Researcher: How can a nanobody grip a surface where greasy strand residues lie among acidic and basic side chains, covering the first without stranding the charges? The target is a leucine-rich repeat domain-containing protein from Eggerthia catenaformis.

Target sequence: MGTKAFTGESTIIGLRLADTITTVEENSFAENKNLKIFIAGKGLSELKNYSLYHSLELKEIYLNKDLRKIGAQSFVWCSSLEKVVIPGKTTDVHTAAFYNCSDMVNVYGVKGSSAEKAANYNKIPFREL

Starting nanobody: QVQLQESGGGSVQAGGSLTLSCAASGYTYSILIMGWFRQAPGKENEGVAAISISTGVTTYADSVKGRFTISRDNAKDTVYLRMNSLKPEDTAIYYCASLDLDKATLEYYQYWGQGTQVTVSS

The predicted pose of the binder on its target:
């Protein structure tokens, strides 16, 4: 799964994506059993719809401040997810990004951002960075 | 800034064990994740193991899973990499790294230690 959809110089353990990766496509890391921590590289501008779909062991996601968009159901069936850091003030977070996500998730972001609005709409705890 | 100091490298026979330490100093409250990377001669840098400072969540490269263990002390300023069942292909320079969030700029920074050599002879 993940290695087929992954291009560039990304780390396998999820400590950090390569800075040259701009987009995580639909299903890029779907069903990656070993991925527990996802860290965006500096160039990441978009998580497409379903991009981290069904990442069952994924617990923590650290996104960059320049990320433009998080698509619908990007984290659907990420049943172990505990922490998503969205530092971008203007990142457009689709309201359905967290649909059918973990009951344990907390969103960390900037007050007043789309991330806070999406978290609140889905009754997900929001914590200010 | 954060400074990272590795220790514990050395030479060992295949099948042996080593424990690496990485002590963080300076502005350590900004640290989100600490981890280990390695670079073998002629190869690209690869991630080995990482630990989230706030949660204790760990992750490992497939090549070291079951043999290596990353852990942190109670103060979260030092992490350890316990390496068991070492193989010649584990020979590399091991670098401690941290992922930090600057709250003023909301940018991630990654700091690196100077590296420590691990040599595993057959």
């Amino acid at each position: 799964m993940g290695t087929k959809a992954f291009t560039g110089e990304s780390t396998i353990i999820g400590l950090r994506l390569a800075d040259t990766i701009t987009t995580v496509e639909e299903n890029s890391f779907a069903e990656n059993k070993n991925l527990k921590i996802f860290i965006a590289g500096k160039g990441l501008s978009e998580l497409k719809n379903y991009s981290l779909y069904h990442s069952l062991e994924l617990k923590e996601i650290y996104l960059n401040k320049d990320l433009r968009k998080i698509g619908a159901q990007s984290f659907v069936w990420c049943s172990s997810l505990e922490k998503v850091v969205i530092p971008g003030k203007t990142t457009d977070v689709h309201t359905a990004a967290f649909y059918n996500c973990s009951d344990m998730v907390n969103v960390y972001g900037v007050k007043g951002s789309s991330a806070e609005k999406a978290a609140n709409y889905n009754k997900i705890p929001f914590r200010e960075l | 800034q954060v400074q990272l100091q590795e220790s514990g490298g050395g030479s060992v026979q295949a099948g042996g064990s080593l424990t690496l330490s990485c002590a963080a100093s300076g502005y350590t409250y900004s640290i989100l994740i600490m981890g280990w990377f390695r670079q073998a001669p002629g190869k690209e840098n690869e991630g080995v193991a990482a630990i989230s400072i706030s949660t204790g969540v760990t992750t490992y490269a497939d090549s070291v899973k079951g043999r290596f263990t990353i852990s942190r002390d109670n103060a979260k300023d030092t992490v350890y990499l316990r390496m068991n069942s070492l193989k010649p292909e584990d020979t590399a320079i091991y670098y401690c790294a941290s992922l930090d969030l600057d709250k003023a700029t909301l940018e991630y920074y990654q700091y690196w230690g100077q590296g420590t050599q691990v040599t595993v002879s057959s």

Modeller: Every structure and binding outcome here is computed, not measured. Numbering runs sequentially along each chain, with no antibody scheme.

Researcher: Can S52R in CDR2 with Y108E in CDR3 be regarded as beneficial?

Modeller: No, the pair is predicted to be highly detrimental. In the parent sequence, S52 hydrogen-bonds to target E60, while Y108 lies against target Y62, L63, N64 and P87. The mutant has no reliable placement, so neither swap can be singled out.

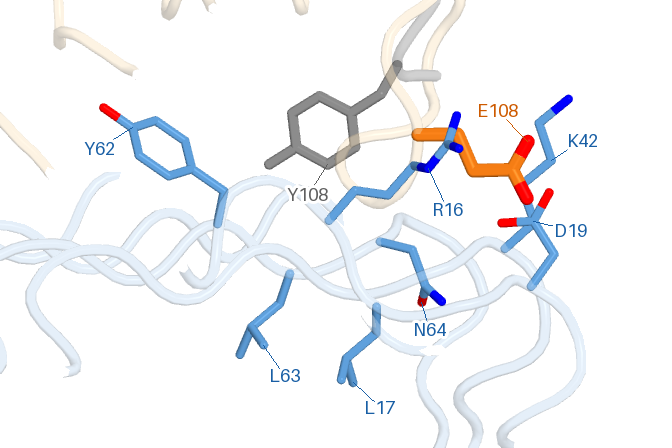
Y108E overlaid on the parent pose near target R16, Y62, L63 and N64, with the old side chain gray, the new orange and target residues blue. These views use one predicted model apiece and draw its polar contacts as dashes; the description keeps to bonds found in a majority of the models.

Researcher: Tell me if Y108W with Q110E, both in CDR3, compromises binding.

Modeller: It doesn't; it strengthens predicted binding. Tryptophan keeps the tyrosine's contacts, including a hydrogen bond to the target's L63 backbone. At 110, a hydrogen bond to target R16 becomes a salt bridge, plausibly a better match for arginine. Both swaps enter the parent sequence.

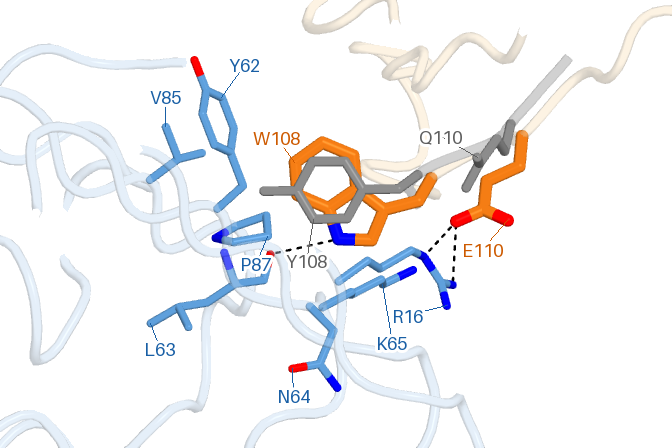
Y108W and Q110E with target R16, Y62, L63, N64 and P87.

Researcher: Which direction does affinity move with S52K plus L101Y in CDR3?

Modeller: Sharply downward, in the prediction. Lysine forms a salt bridge with target E60 and keeps serine's hydrogen bond to target Y62, but the nanobody sits differently. Position 101 merely trades a glancing touch on target L129 for one on V85. An attractive charge pair may not repay a disturbed fit.

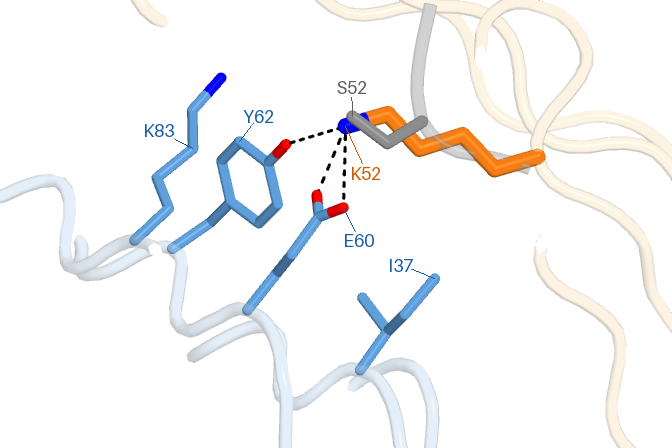
S52K beside target I37, E60 and Y62.

Researcher: Is I33L in CDR1, together with S52G, beneficial?

Modeller: No, it is modelled as detrimental. Leucine touches target I37, I39 and Y62 just as isoleucine does, but glycine gives up the hydrogen bonds to target E60 and Y62, and the pose shifts. I suspect the missing hydroxyl, though the swaps aren't separated.

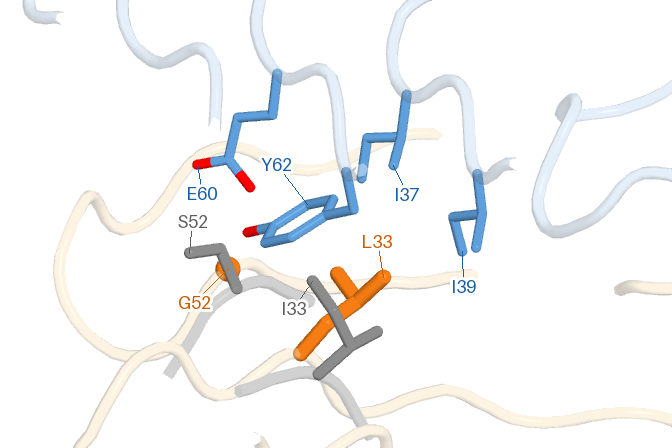
I33L and S52G facing target I37, I39, E60 and Y62.

Researcher: Does S52Y with L106V in CDR3 compromise binding?

Modeller: Yes, predicted binding is severely compromised. The parent's L106 rests on target P87, but the mutant yields no trustworthy complex to compare. Tyrosine retains a hydroxyl, though probably too far out to replace serine's.

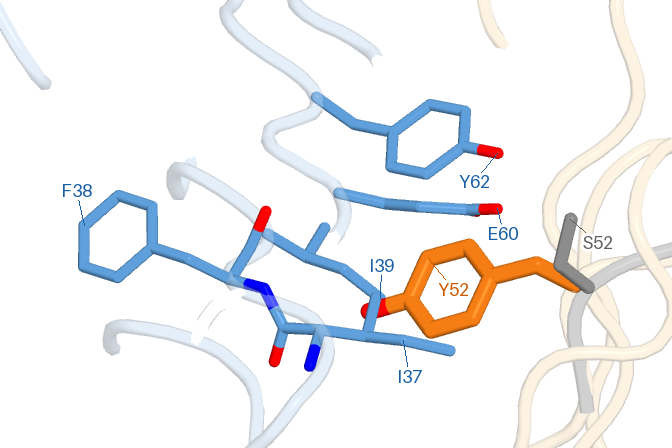
S52Y overlaid on the parent pose near target I37, E60 and Y62.

Researcher: Where does affinity go with V57Y in CDR2 and L106E?

Modeller: Steeply downward, by the calculation. V57 normally nestles against target I37, K59 and E60, and L106 against target P87. With no dependable pose, crowding at 57 and a charge on a nonpolar contact at 106 are both only guesses.

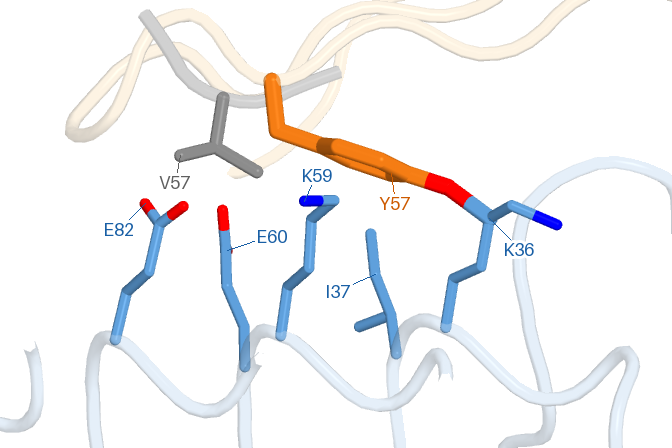
V57Y near target I37, K59 and E60.

Researcher: Can T59W alone, in CDR2, be regarded as beneficial?

Modeller: No, it is expected to be very detrimental. Threonine fits against target L15, K36 and I37 and hydrogen-bonds to the K36 backbone. Tryptophan instead meets target I13, G14 and L15 and bonds to the N34 backbone. The pose shifts and binder I33 loses target I37, suggesting that the ring is too large here.

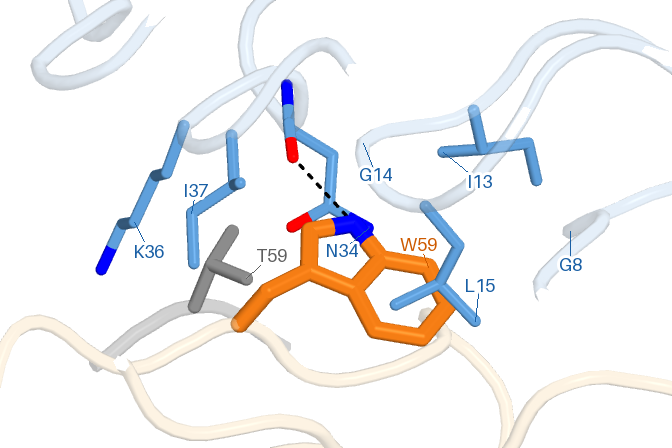
T59W among target I13, G14, L15, N34, K36 and I37.

Researcher: Tell me if reverting with E110Q compromises binding.

Modeller: Yes, computed binding is compromised. Glutamine still touches target R16 but cannot form the salt bridge, and binder T59 loses target L15. Since the side chains are nearly the same size, this lone swap suggests that the charge matters.

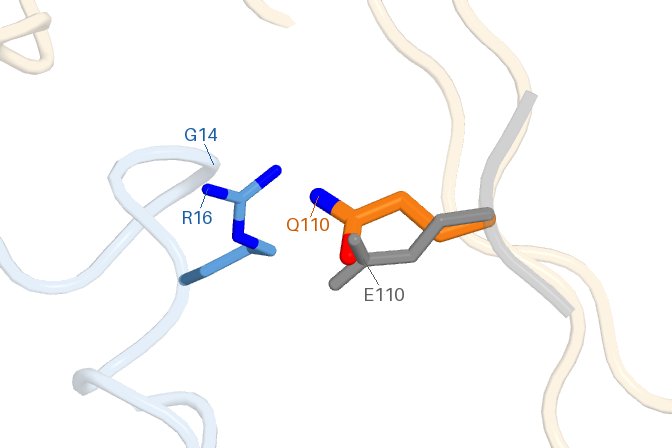
E110Q beside target G14 and R16.

Researcher: Which way does affinity move with L99F in CDR3?

Modeller: Upward, as predicted. Leucine reaches target I39; phenylalanine keeps that and adds target R16, probably because a flat ring suits both an aliphatic neighbour and arginine. Binder L101 gains target P87, while binder I33 loses target I37. F99 joins the parent sequence.

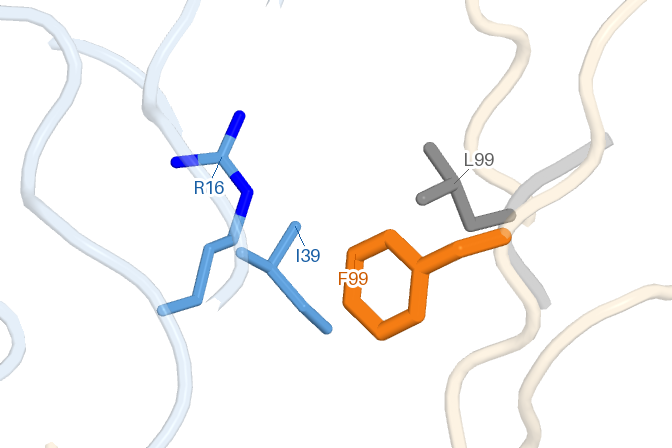
L99F with target R16 and I39.

Researcher: Is T55Y in CDR2 with F99Y beneficial?

Modeller: No, the modelled effect is strongly detrimental. Position 55 abandons its hydrogen bond to target E60, instead touching target K83 and bonding to the target's own Y108. Y99 keeps phenylalanine's partners, so the visible change is at 55, but either swap could contribute.

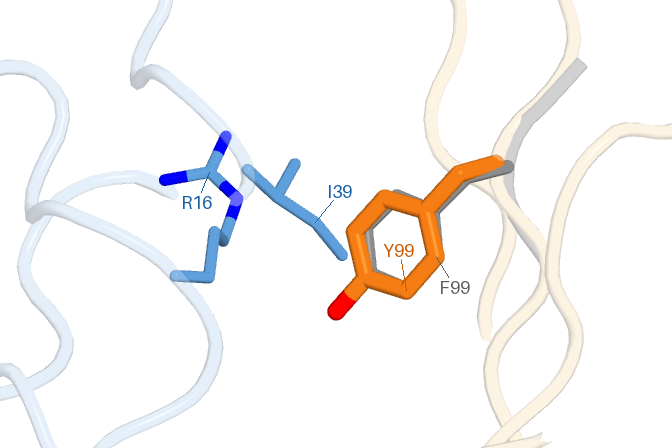
F99Y with target R16 and I39.

Researcher: Does I33V with S54D in CDR2 compromise binding?

Modeller: It doesn't; predicted binding strengthens. The smaller valine preserves contact with target I39 and Y62. Serine only grazes target K83, whereas aspartate forms a salt bridge with it, despite lying near the like charge of target E60. That bridge is a plausible cause, though not isolated. The parent sequence takes both swaps.

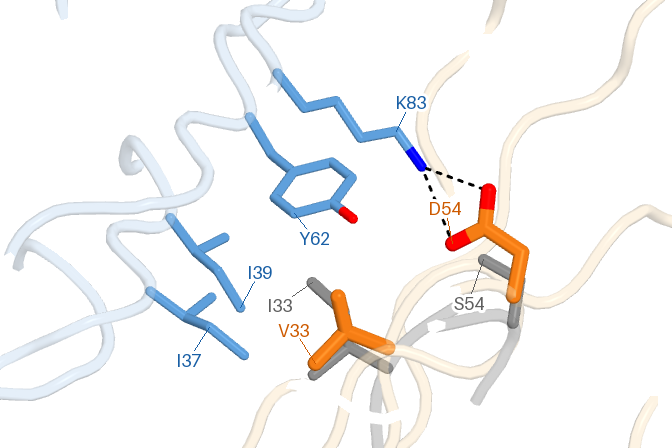
I33V and S54D with target I39, Y62 and K83.

Researcher: Which direction does affinity take with L101N and L106W?

Modeller: Downward, according to the prediction. Both leucines now lean on target L129. Tryptophan maintains that contact, but asparagine only brushes it, and binder E107 loses its salt bridge to target K65. Thinner nonpolar cover and the lost charge pair may each cost something.

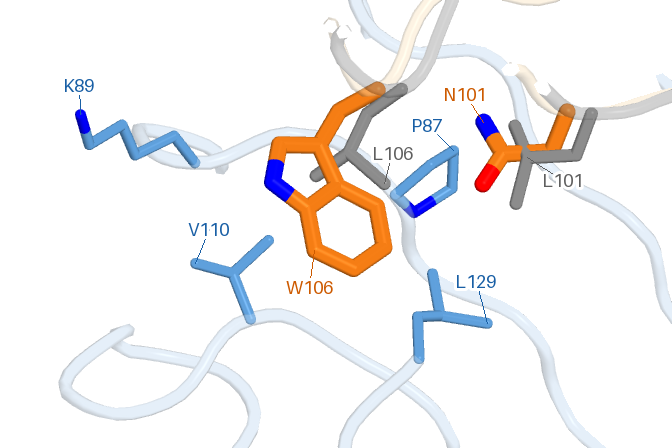
L101N and L106W near target P87 and L129.

Researcher: Can T55K with W108L be regarded as beneficial?

Modeller: No, it is predicted to be about inconsequential. Lysine forfeits threonine's hydrogen bond to target E60, leucine only skims target I39 and Y62 where tryptophan now sits, and binder S52 loses its bond to target Y62. The contacts don't explain why these losses are tolerated. The parent sequence stays.

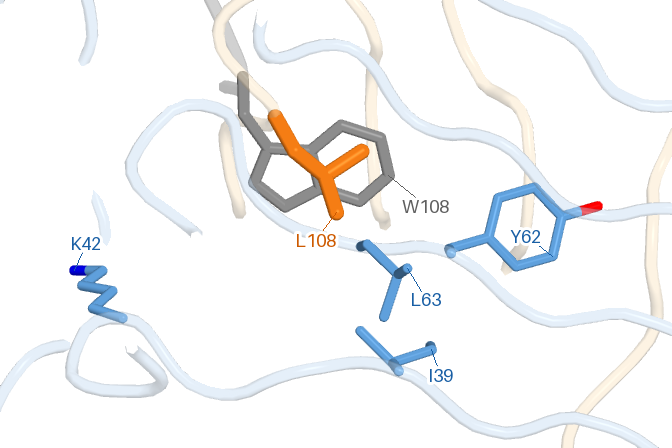
W108L near target I39, Y62 and L63.

Researcher: Tell me if S52F by itself compromises binding.

Modeller: Yes, predicted binding is badly compromised. Phenylalanine cannot make serine's hydrogen bonds to target E60 and Y62, and no credible pose emerges. Together with the arginine, lysine, tyrosine and glycine mutants, this suggests that the position needs both small size and a hydroxyl.

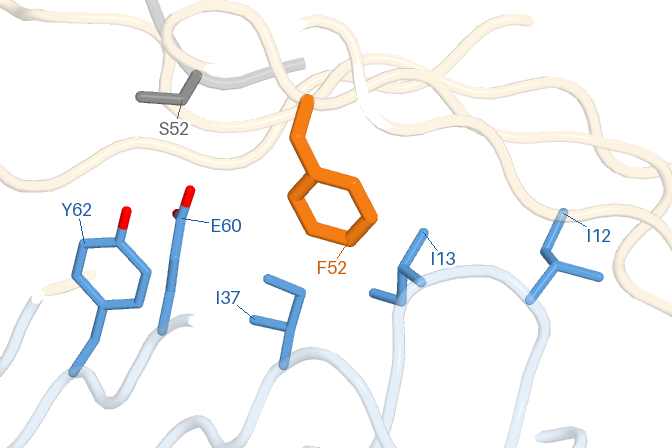
S52F near target I37, E60 and Y62.

Researcher: How does affinity move with V57S and F99Y?

Modeller: Downward, in the model. Serine gains a hydrogen bond to target E60 but surrenders valine's packing on target I37, K59 and E60. Y99 again keeps target R16 and I39, while binder framework residue F37 loses target L15. Lost nonpolar contact may outweigh the new bond, although tyrosine could share responsibility.

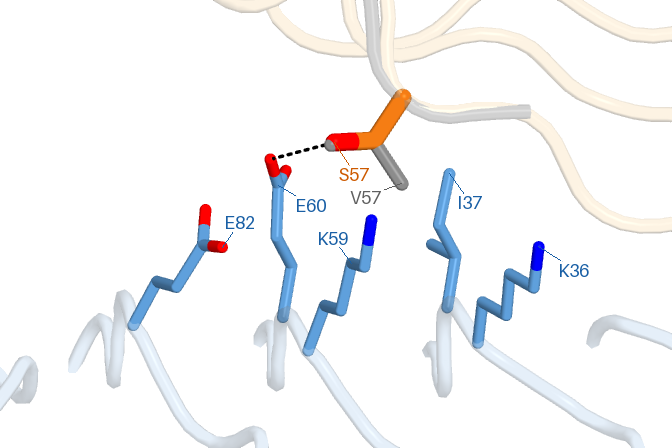
V57S beside target I37, K59 and E60.

Researcher: Which design is best overall?

Modeller: The one carrying I33V, S54D, L99F, Y108W and Q110E. It is predicted to bind far better than the start, with a confidently modelled interface.

Final nanobody: QVQLQESGGGSVQAGGSLTLSCAASGYTYSILVMGWFRQAPGKENEGVAAISIDTGVTTYADSVKGRFTISRDNAKDTVYLRMNSLKPEDTAIYYCASFDLDKATLEWYEYWGQGTQVTVSS

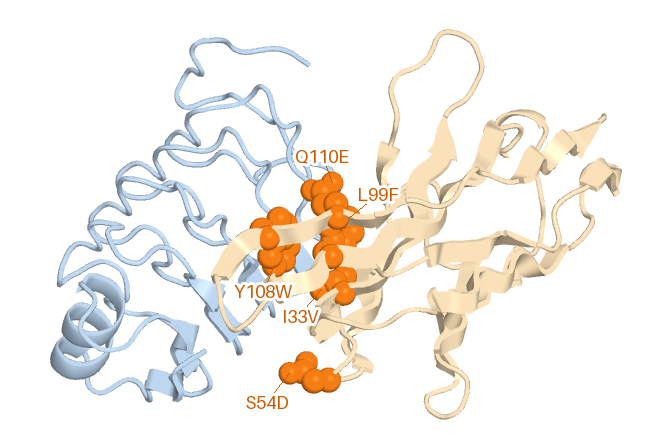
The final complex, with the target pale blue, the binder pale orange and side chains differing from the start as orange spheres.

Researcher: What does this target want from a binder?

Modeller: The predictions favor nonpolar cover over target L15, I37, I39 and Y62, supplied by binder L32, V33, F37, V57, F99 and W108, with leucines at 101 and 106 against target L129. Phenylalanine at 99 has direct support, whereas the need for tryptophan at 108 is uncertain.

Around that patch, they favor acidic binder residues facing basic target ones: E110 with R16, the best-supported pair, then D54 with K83 and E107 with K65. CDR2 does best staying compact, with serine at 52 bonding to target E60 and Y62, and threonine at 59 bonding to the target's K36 backbone.

Avoid bulk at binder positions 52 and 59, and neutralizing 110. Tyrosine at 55, 57 or 99 also looks unfavorable, though that evidence comes only from paired swaps.